Mutations in a nanobody against a DUF2789 domain-containing protein

The target is a DUF2789 domain-containing protein with this sequence: MHIENHSITSLFEQLGIGDSEEDINRFINRFAPIPSAVELHEAHCWNQSQAAFLKQAKEEDADWAEVVDQLNVMLRQA

The binder, a nanobody, starts from this sequence: EVQLLESGGGEVQPGGSLRLSCAASGFTISKSLMHWYRQAPGKQREWVSTIWKTGYTVYASSVKGRFTISRDNAKNTLYLQMSSLRAEDTAVYYCAKPIINFMGPDEELYWGQGTLVTVKP

Predicted structure:
Amino acid sequence: MHIENHSITSLFEQLGIGDSEEDINRFINRFAPIPSAVELHEAHCWNQSQAAFLKQAKEEDADWAEVVDQLNVMLRQA
Amino acid sequence: EVQLLESGGGEVQPGGSLRLSCAASGFTISKSLMHWYRQAPGKQREWVSTIWKTGYTVYASSVKGRFTISRDNAKNTLYLQMSSLRAEDTAVYYCAKPIINFMGPDEELYWGQGTLVTVKP
């Protein structure tokens, strides 16, 4: 059974970045770490539409909020 | 080749409504995210709204609640329904599509030619 869940893979697909393990790792390696003083949606790796999505999803969509928090942790690793 | 053709602009009174269209060719609109941008005279081009492949929509704060982005996948056409128009909405409106799926602030876009919306004072 495949319950439609939001996952890190589906978040990357939603953002239009590429959703293979290789694509996700490449993105994280390229842009991590985000400075601790910078909010996730304020990071320089997003365009305006991606930033708006991340902010809206975190604030207004409980299903996406958990995955956005996961992305935040991944992008702050050193 | 990717082509985007906007239409539906015109003159409208404050508080009025317009629906803009963007006919897309050279790609399938449902397989790409799509943007609306606008450029007021003497200003930088600014992002207005995005619809994602999934149908999820986001809006700039200046238009949220007044504009609605949508698409008709059968007609390969993007729309922007504009309501409660104000003088500050006067601009050339462009639809746009990312060239590359993997972009942040350096996103490169295919642009349409634009359609002028004038909200008369």
């Amino acid at each position: 059974m495949h319950i439609e869940n939001h996952s890190i893979t589906s978040l990357f697909e939603q953002l239009g970045i590429g959703d293979s393990e290789e694509d996700i790792n490449r993105f994280i390696n390229r842009f991590a770490p985000i400075p601790s003083a910078v909010e996730l949606h304020e990071a320089h790796c997003w365009n305006q539409s991606q930033a708006a999505f991340l902010k809206q999803a975190k604030e207004e969509d409980a299903d996406w909020a958990e995955v956005v928090d996961q992305l935040n942790v991944m992008l702050r690793q050193a | 080749e990717v082509q985007l053709l906007e239409s539906g602009g015109g003159e409208v009174q404050p508080g009025g409504s317009l629906r803009l269209s963007c006919a897309a060719s050279g790609f399938t609109i449902s397989k790409s995210l799509m943007h609306w941008y606008r450029q007021a005279p003497g200003k930088q081009r600014e992002w207005v709204s995005t619809i994602w492949k999934t149908g999820y929509t986001v809006y700039a704060s200046s238009v949220k609640g007044r504009f609605t982005i949508s698409r008709d996948n059968a007609k390969n056409t993007l729309y922007l329904q504009m309501s409660s128009l104000r003088a500050e909405d006067t601009a050339v409106y462009y639809c746009a599509k990312p060239i590359i799926n993997f972009m942040g602030p350096d996103e490169e876009l295919y642009w349409g030619q634009g359609t002028l919306v004038t909200v008369k004072p």

All structures and changes in binding described here are predictions, not measurements.

The variant combining V58K and E107D shows far poorer predicted binding than the starting design. Originally, V58 in CDR2 rests against the target's helical residues A52 and F53, while E107 in CDR3 hydrogen-bonds to target N47. The variant yields no reliable model of the complex, and this pair alone cannot show which mutation is responsible. The starting design remains the current lead.

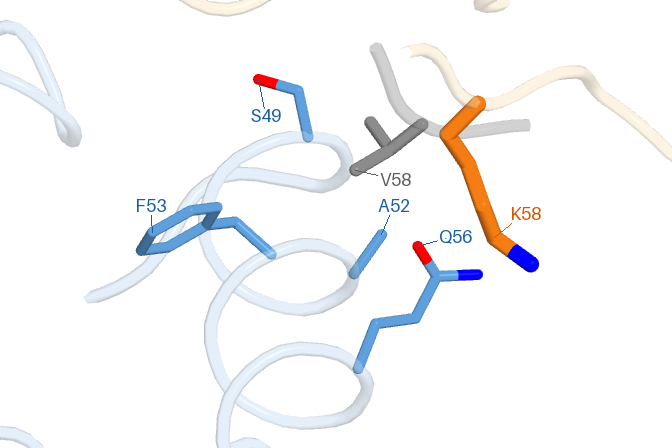
Binder mutation V58K, with the old side chain in gray, the new one in orange, and target S49, A52, F53 and Q56 in blue. Throughout, dashed lines are the polar contacts of just the one model drawn; some don't hold up in repeat predictions, and the text doesn't count them.

The predicted effect of W52F on binding, judged against the current lead, is an improvement. The CDR2 tryptophan touches target Q14, L15, S49, Q50 and F53, whereas phenylalanine keeps only Q14, S49 and F53. The smaller ring may fit more comfortably among these helical residues despite reaching less far. This variant becomes the current lead.

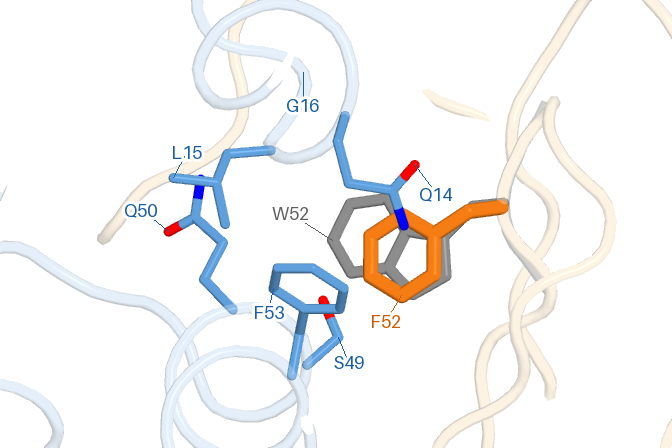
Binder mutation W52F among target Q14, L15, S49, Q50 and F53.

If Y56F is applied to the binder, binding is expected to stay about flat. Without its hydroxyl, this CDR2 ring still lies against target F53 and also reaches A57, while a backbone hydrogen bond to target Q56 passes from binder T57 to Y59. The hydroxyl seems dispensable, but the mutation is not kept.

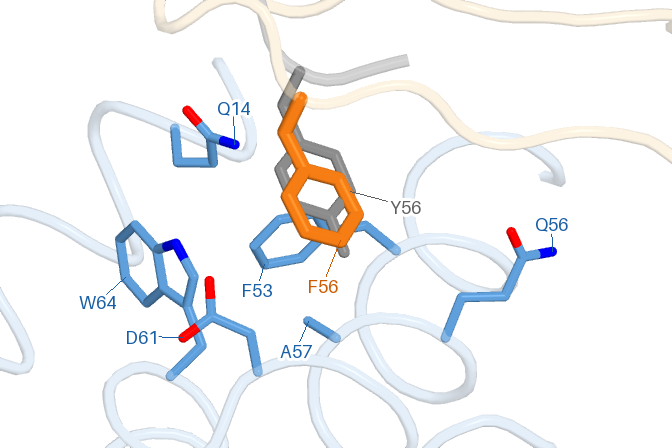
Binder mutation Y56F beside target F53, Q56 and A57.

The variant with Y56L and P105R shows essentially unchanged predicted binding. Leucine preserves the contact with target F53. In CDR3, where proline touched target C45, arginine stretches along H44, C45 and W46 and forms hydrogen bonds with their backbone. Losses elsewhere, including the salt bridge from binder K64 to target E60, may offset these gains. Neither mutation is retained.

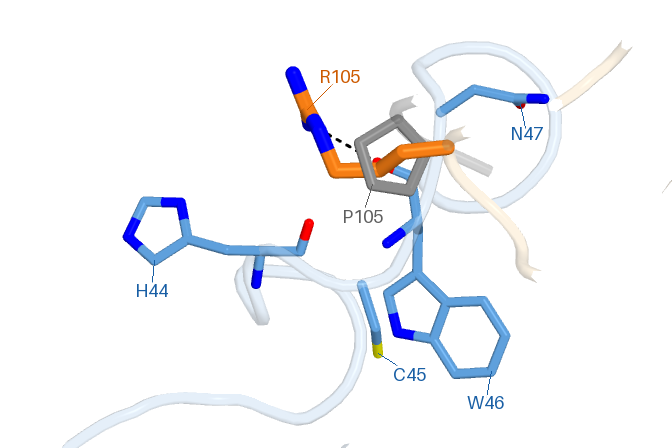
Binder mutation P105R alongside target H44, C45, W46 and N47.

Judged against the current lead, the computed effect of G104T is neutral. Glycine and threonine both merely graze the target from this CDR3 position, which probably explains the indifference. Neighboring binder M103 trades a backbone hydrogen bond to target Q50 for contact with F27. The current lead keeps its glycine.

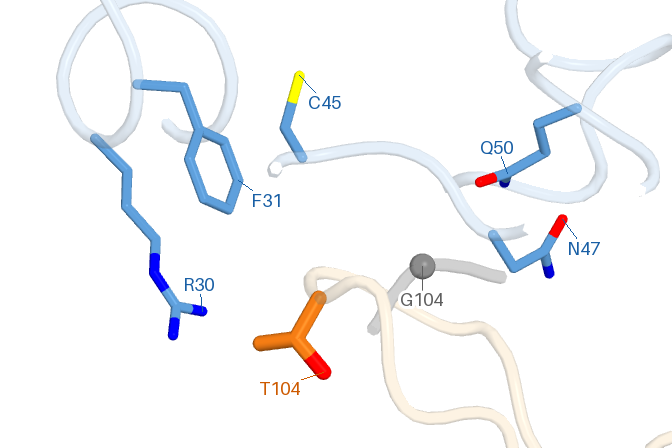
Binder mutation G104T near target F31, C45, N47 and Q50.

If V58K is applied alone, predicted binding falls steeply, and again no dependable bound arrangement emerges. Valine sits against the nonpolar side chains of target A52 and F53, where a long, charged lysine would probably be crowded and deprived of water. This mutation could by itself account for the earlier loss with E107D, and it is discarded.

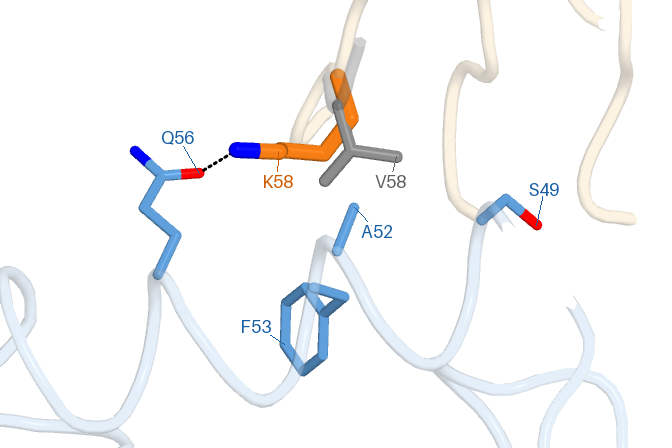
Binder mutation V58K facing target S49, A52, F53 and Q56.

The variant with L33F and M103Q shows better predicted binding. In CDR1, leucine only brushes target G16, whereas phenylalanine settles against it. In CDR3, glutamine keeps the backbone hydrogen bond that methionine made to target Q50 and nestles against that residue. It also adds hydrogen bonds to target N47 and S49, and a backbone-to-backbone bond with G16. A flat ring suits the exposed backbone of a glycine, and an amide suits polar partners, so either mutation could contribute. Both enter the current lead.

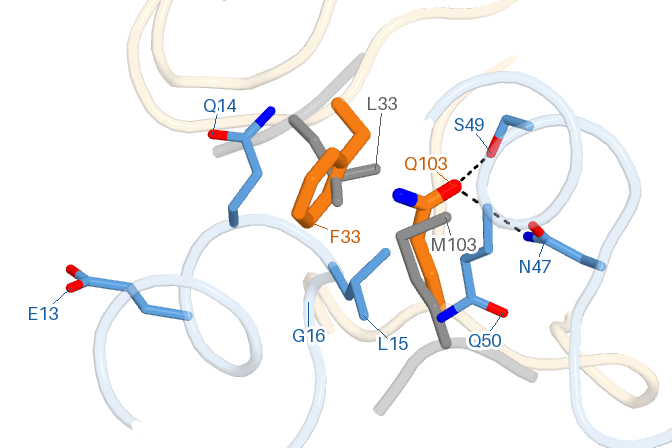
Binder mutations M103Q and L33F with target G16, N47, S49 and Q50.

The modelled effect of G104R together with P105A is neutral. Arginine, like glycine, only skims target N47 and Q50, and alanine keeps proline's contact with target W46 while giving up C45. This stretch of CDR3 appears tolerant of quite different side chains. The current lead is unchanged.

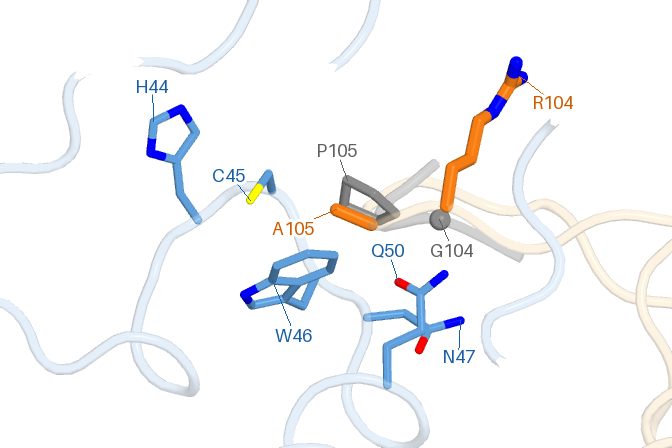
Binder mutations P105A and G104R near target C45, W46, N47 and Q50.

If F102R is applied to the binder, binding is predicted to go up. The CDR3 phenylalanine leans on target I17, while arginine makes only glancing contact with the loop of G16, I17 and G18. Elsewhere, binder Y56 gains contact with target Q56. These contacts do not readily explain the gain, although a positive charge may suit a target that is acidic overall. F102R joins the current lead.

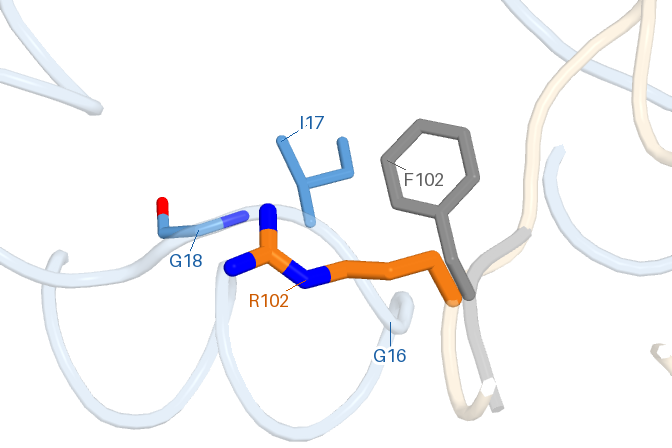
Binder mutation F102R beside target G16, I17 and G18.

The variant with F33H and Q103A shows poorer predicted binding. Histidine scarcely engages target Q14, L15 and G16, which phenylalanine covers in the current lead. Alanine loses the hydrogen bonds linking binder Q103 to target L15, G16, N47, S49 and Q50. Either loss could matter, and both mutations are dropped.

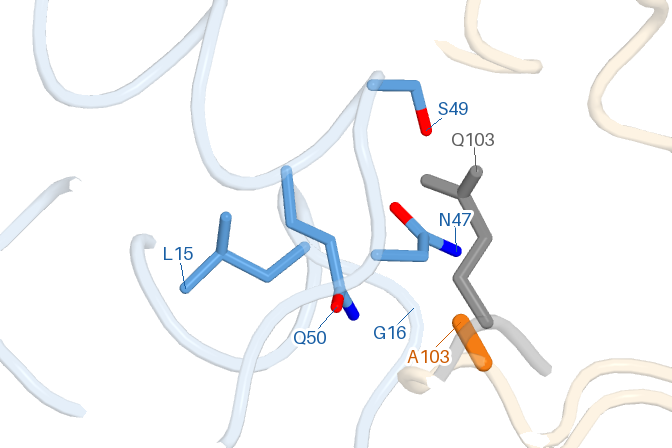
Binder mutation Q103A with target L15, G16, N47, S49 and Q50.

The predicted effect of the reversion F52W, judged against the current lead, is a large reduction in binding. Tryptophan keeps target Q14 and F53, reaches L15 and hydrogen-bonds to S49. However, binder F33 loses target L15, and binder Y56 and K64 both lose target Q56. The bulkier ring seems to make its contacts at the expense of other residues, so F52 stays.

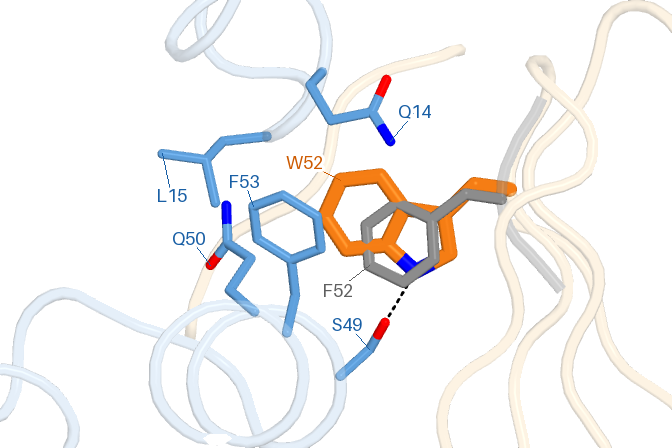
Binder mutation F52W among target Q14, L15, S49, Q50 and F53.

If Y56N is applied, binding is expected to go down. Tyrosine lies against target F53 and Q56, whereas the short, polar asparagine hardly reaches Q14 and F53. Since phenylalanine was tolerated here, as was leucine alongside P105R, the position probably needs nonpolar bulk. Tyrosine is retained.

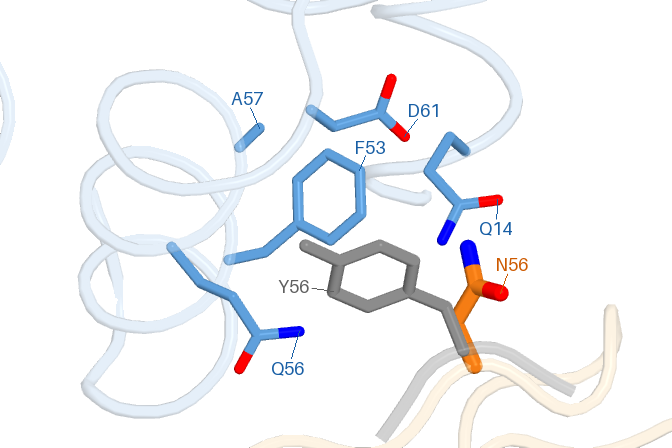
Binder mutation Y56N near target Q14, F53 and Q56.

The variant with F52I and Q103Y shows far poorer computed binding. Isoleucine keeps target Q14 and F53 but loses S49, while tyrosine rests on target I17 and makes none of glutamine's hydrogen bonds. Losing that network is a plausible cause, though the two effects cannot be separated. Neither mutation is carried forward.

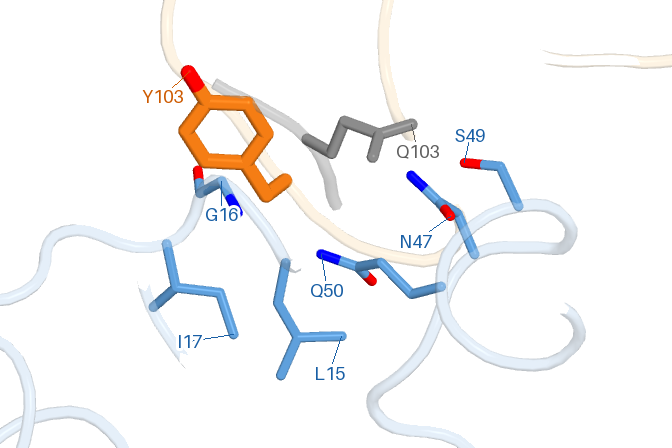
Binder mutation Q103Y with target G16, I17, N47, S49 and Q50.

Against the current lead, the effect of F33G is a reduction in predicted binding. With no side chain, glycine cannot cover target Q14, L15 and G16. Binder F52 also loses target Q14, and binder Q103 its bond to the backbone of target L15, suggesting that the ring supports its neighbors as well. F33 stays.

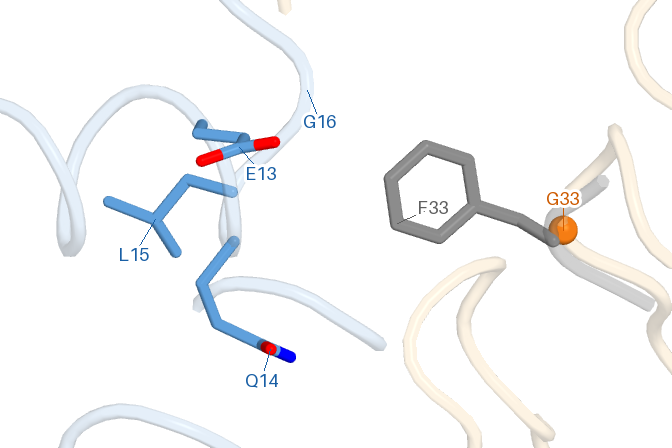
Binder mutation F33G beside target E13, Q14, L15 and G16.

If F52Q and Q103K are applied together, predicted binding drops sharply. Glutamine at 52 replaces the ring's contacts with a hydrogen bond to the backbone of target Q14. Lysine at 103 preserves the bonds to target G16, S49 and Q50 but loses those to L15 and N47. Lost nonpolar contact and a poorly accommodated charge may both contribute, and the pair is set aside.

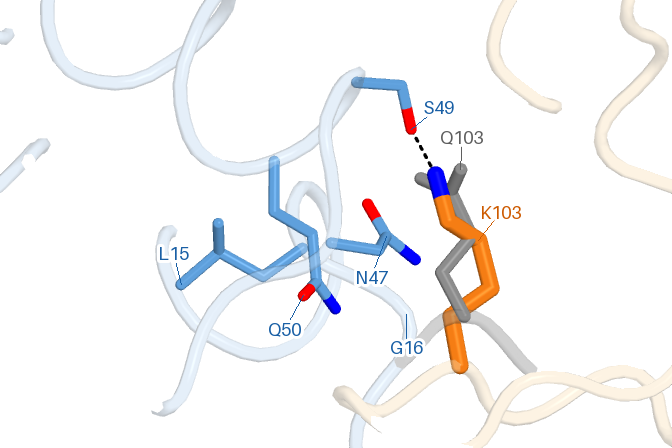
Binder mutation Q103K with target L15, G16, N47, S49 and Q50.

The E107R variant shows poorer predicted binding. Glutamate can accept a hydrogen bond from target N47, whereas arginine finds no lasting partner. Binder Q103 also loses its backbone bond to target Q50, and binder P105 its contact with target W46, so glutamate may help position CDR3. Added positive charge evidently does not help everywhere, and E107 is kept.

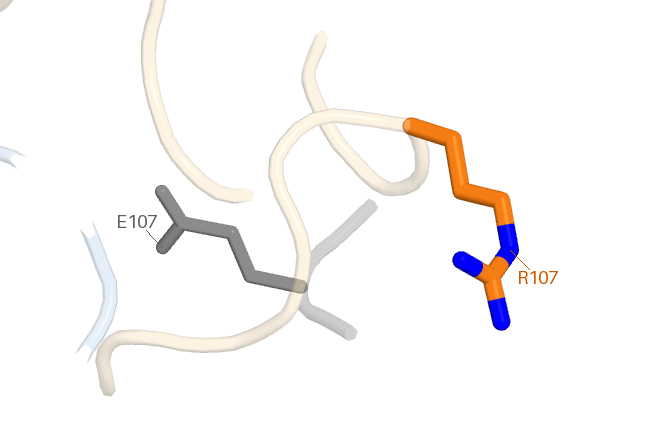
Binder mutation E107R, with the old binder laid onto the new pose and no target residue close enough to draw.

The computed effect of F52H on binding is a reduction. Histidine still touches target Q14 and F53 and adds hydrogen bonds to Q14, but it loses S49, and binder F33, Y56 and V58 each give up a contact. The new bonds may not repay the cost of burying a more polar ring. The current lead stands.

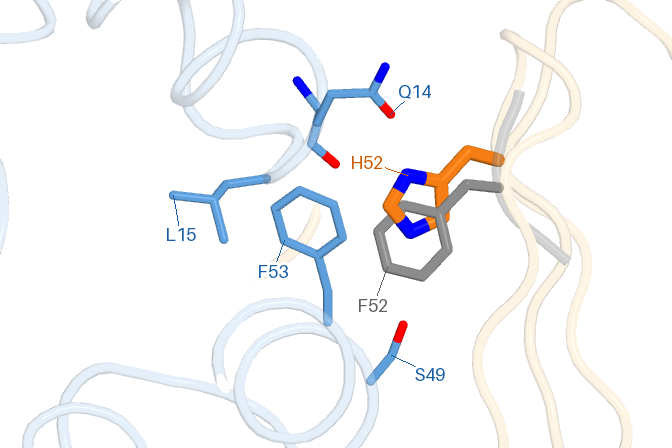
Binder mutation F52H among target Q14, L15, S49 and F53.

The best design overall carries L33F, W52F, F102R and M103Q, and is predicted to bind far better than the starting design. Its sequence is: EVQLLESGGGEVQPGGSLRLSCAASGFTISKSFMHWYRQAPGKQREWVSTIFKTGYTVYASSVKGRFTISRDNAKNTLYLQMSSLRAEDTAVYYCAKPIINRQGPDEELYWGQGTLVTVKP

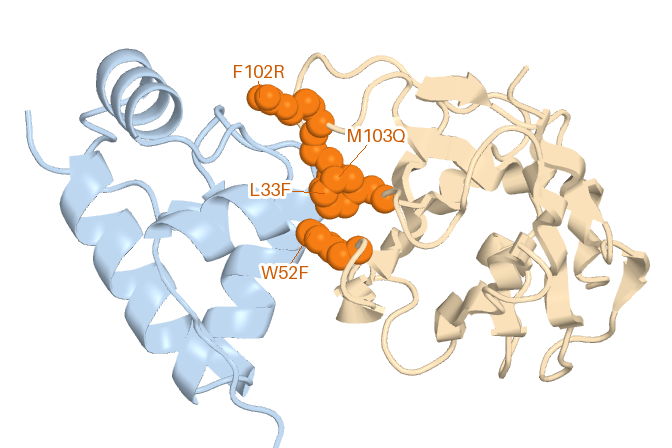
The whole final complex, with the target in pale blue, the binder in pale orange and side chains that differ from the start as orange spheres.

For this target, the predictions favor a closely fitted nonpolar surface against the helical residues Q14, S49, A52 and F53. On the binder, that means phenylalanine at 52, a compact nonpolar residue such as valine at 58, and an aromatic or sizeable nonpolar side chain at 56. Phenylalanine at 33 extends this surface over target L15 and G16. Binder W47, T50, T54, T57 and K64 also make contacts, but their importance is untested.

Beside this surface, the predictions favor specific polar partners: glutamine at binder position 103, linking the target backbone at L15 and G16 with N47, S49 and Q50, and glutamate at 107 for target N47. The case for glutamine rests on its contacts and on paired mutations only. Arginine is preferred to phenylalanine at binder position 102 for uncertain reasons, while 104 and 105 appear permissive. The changes to avoid are lysine at 58, arginine at 107, a bulkier or more polar ring at 52, and loss of nonpolar bulk at 33 or 56. Extra hydrogen bonds alone do not ensure better predicted binding, especially when surrounding contacts are lost.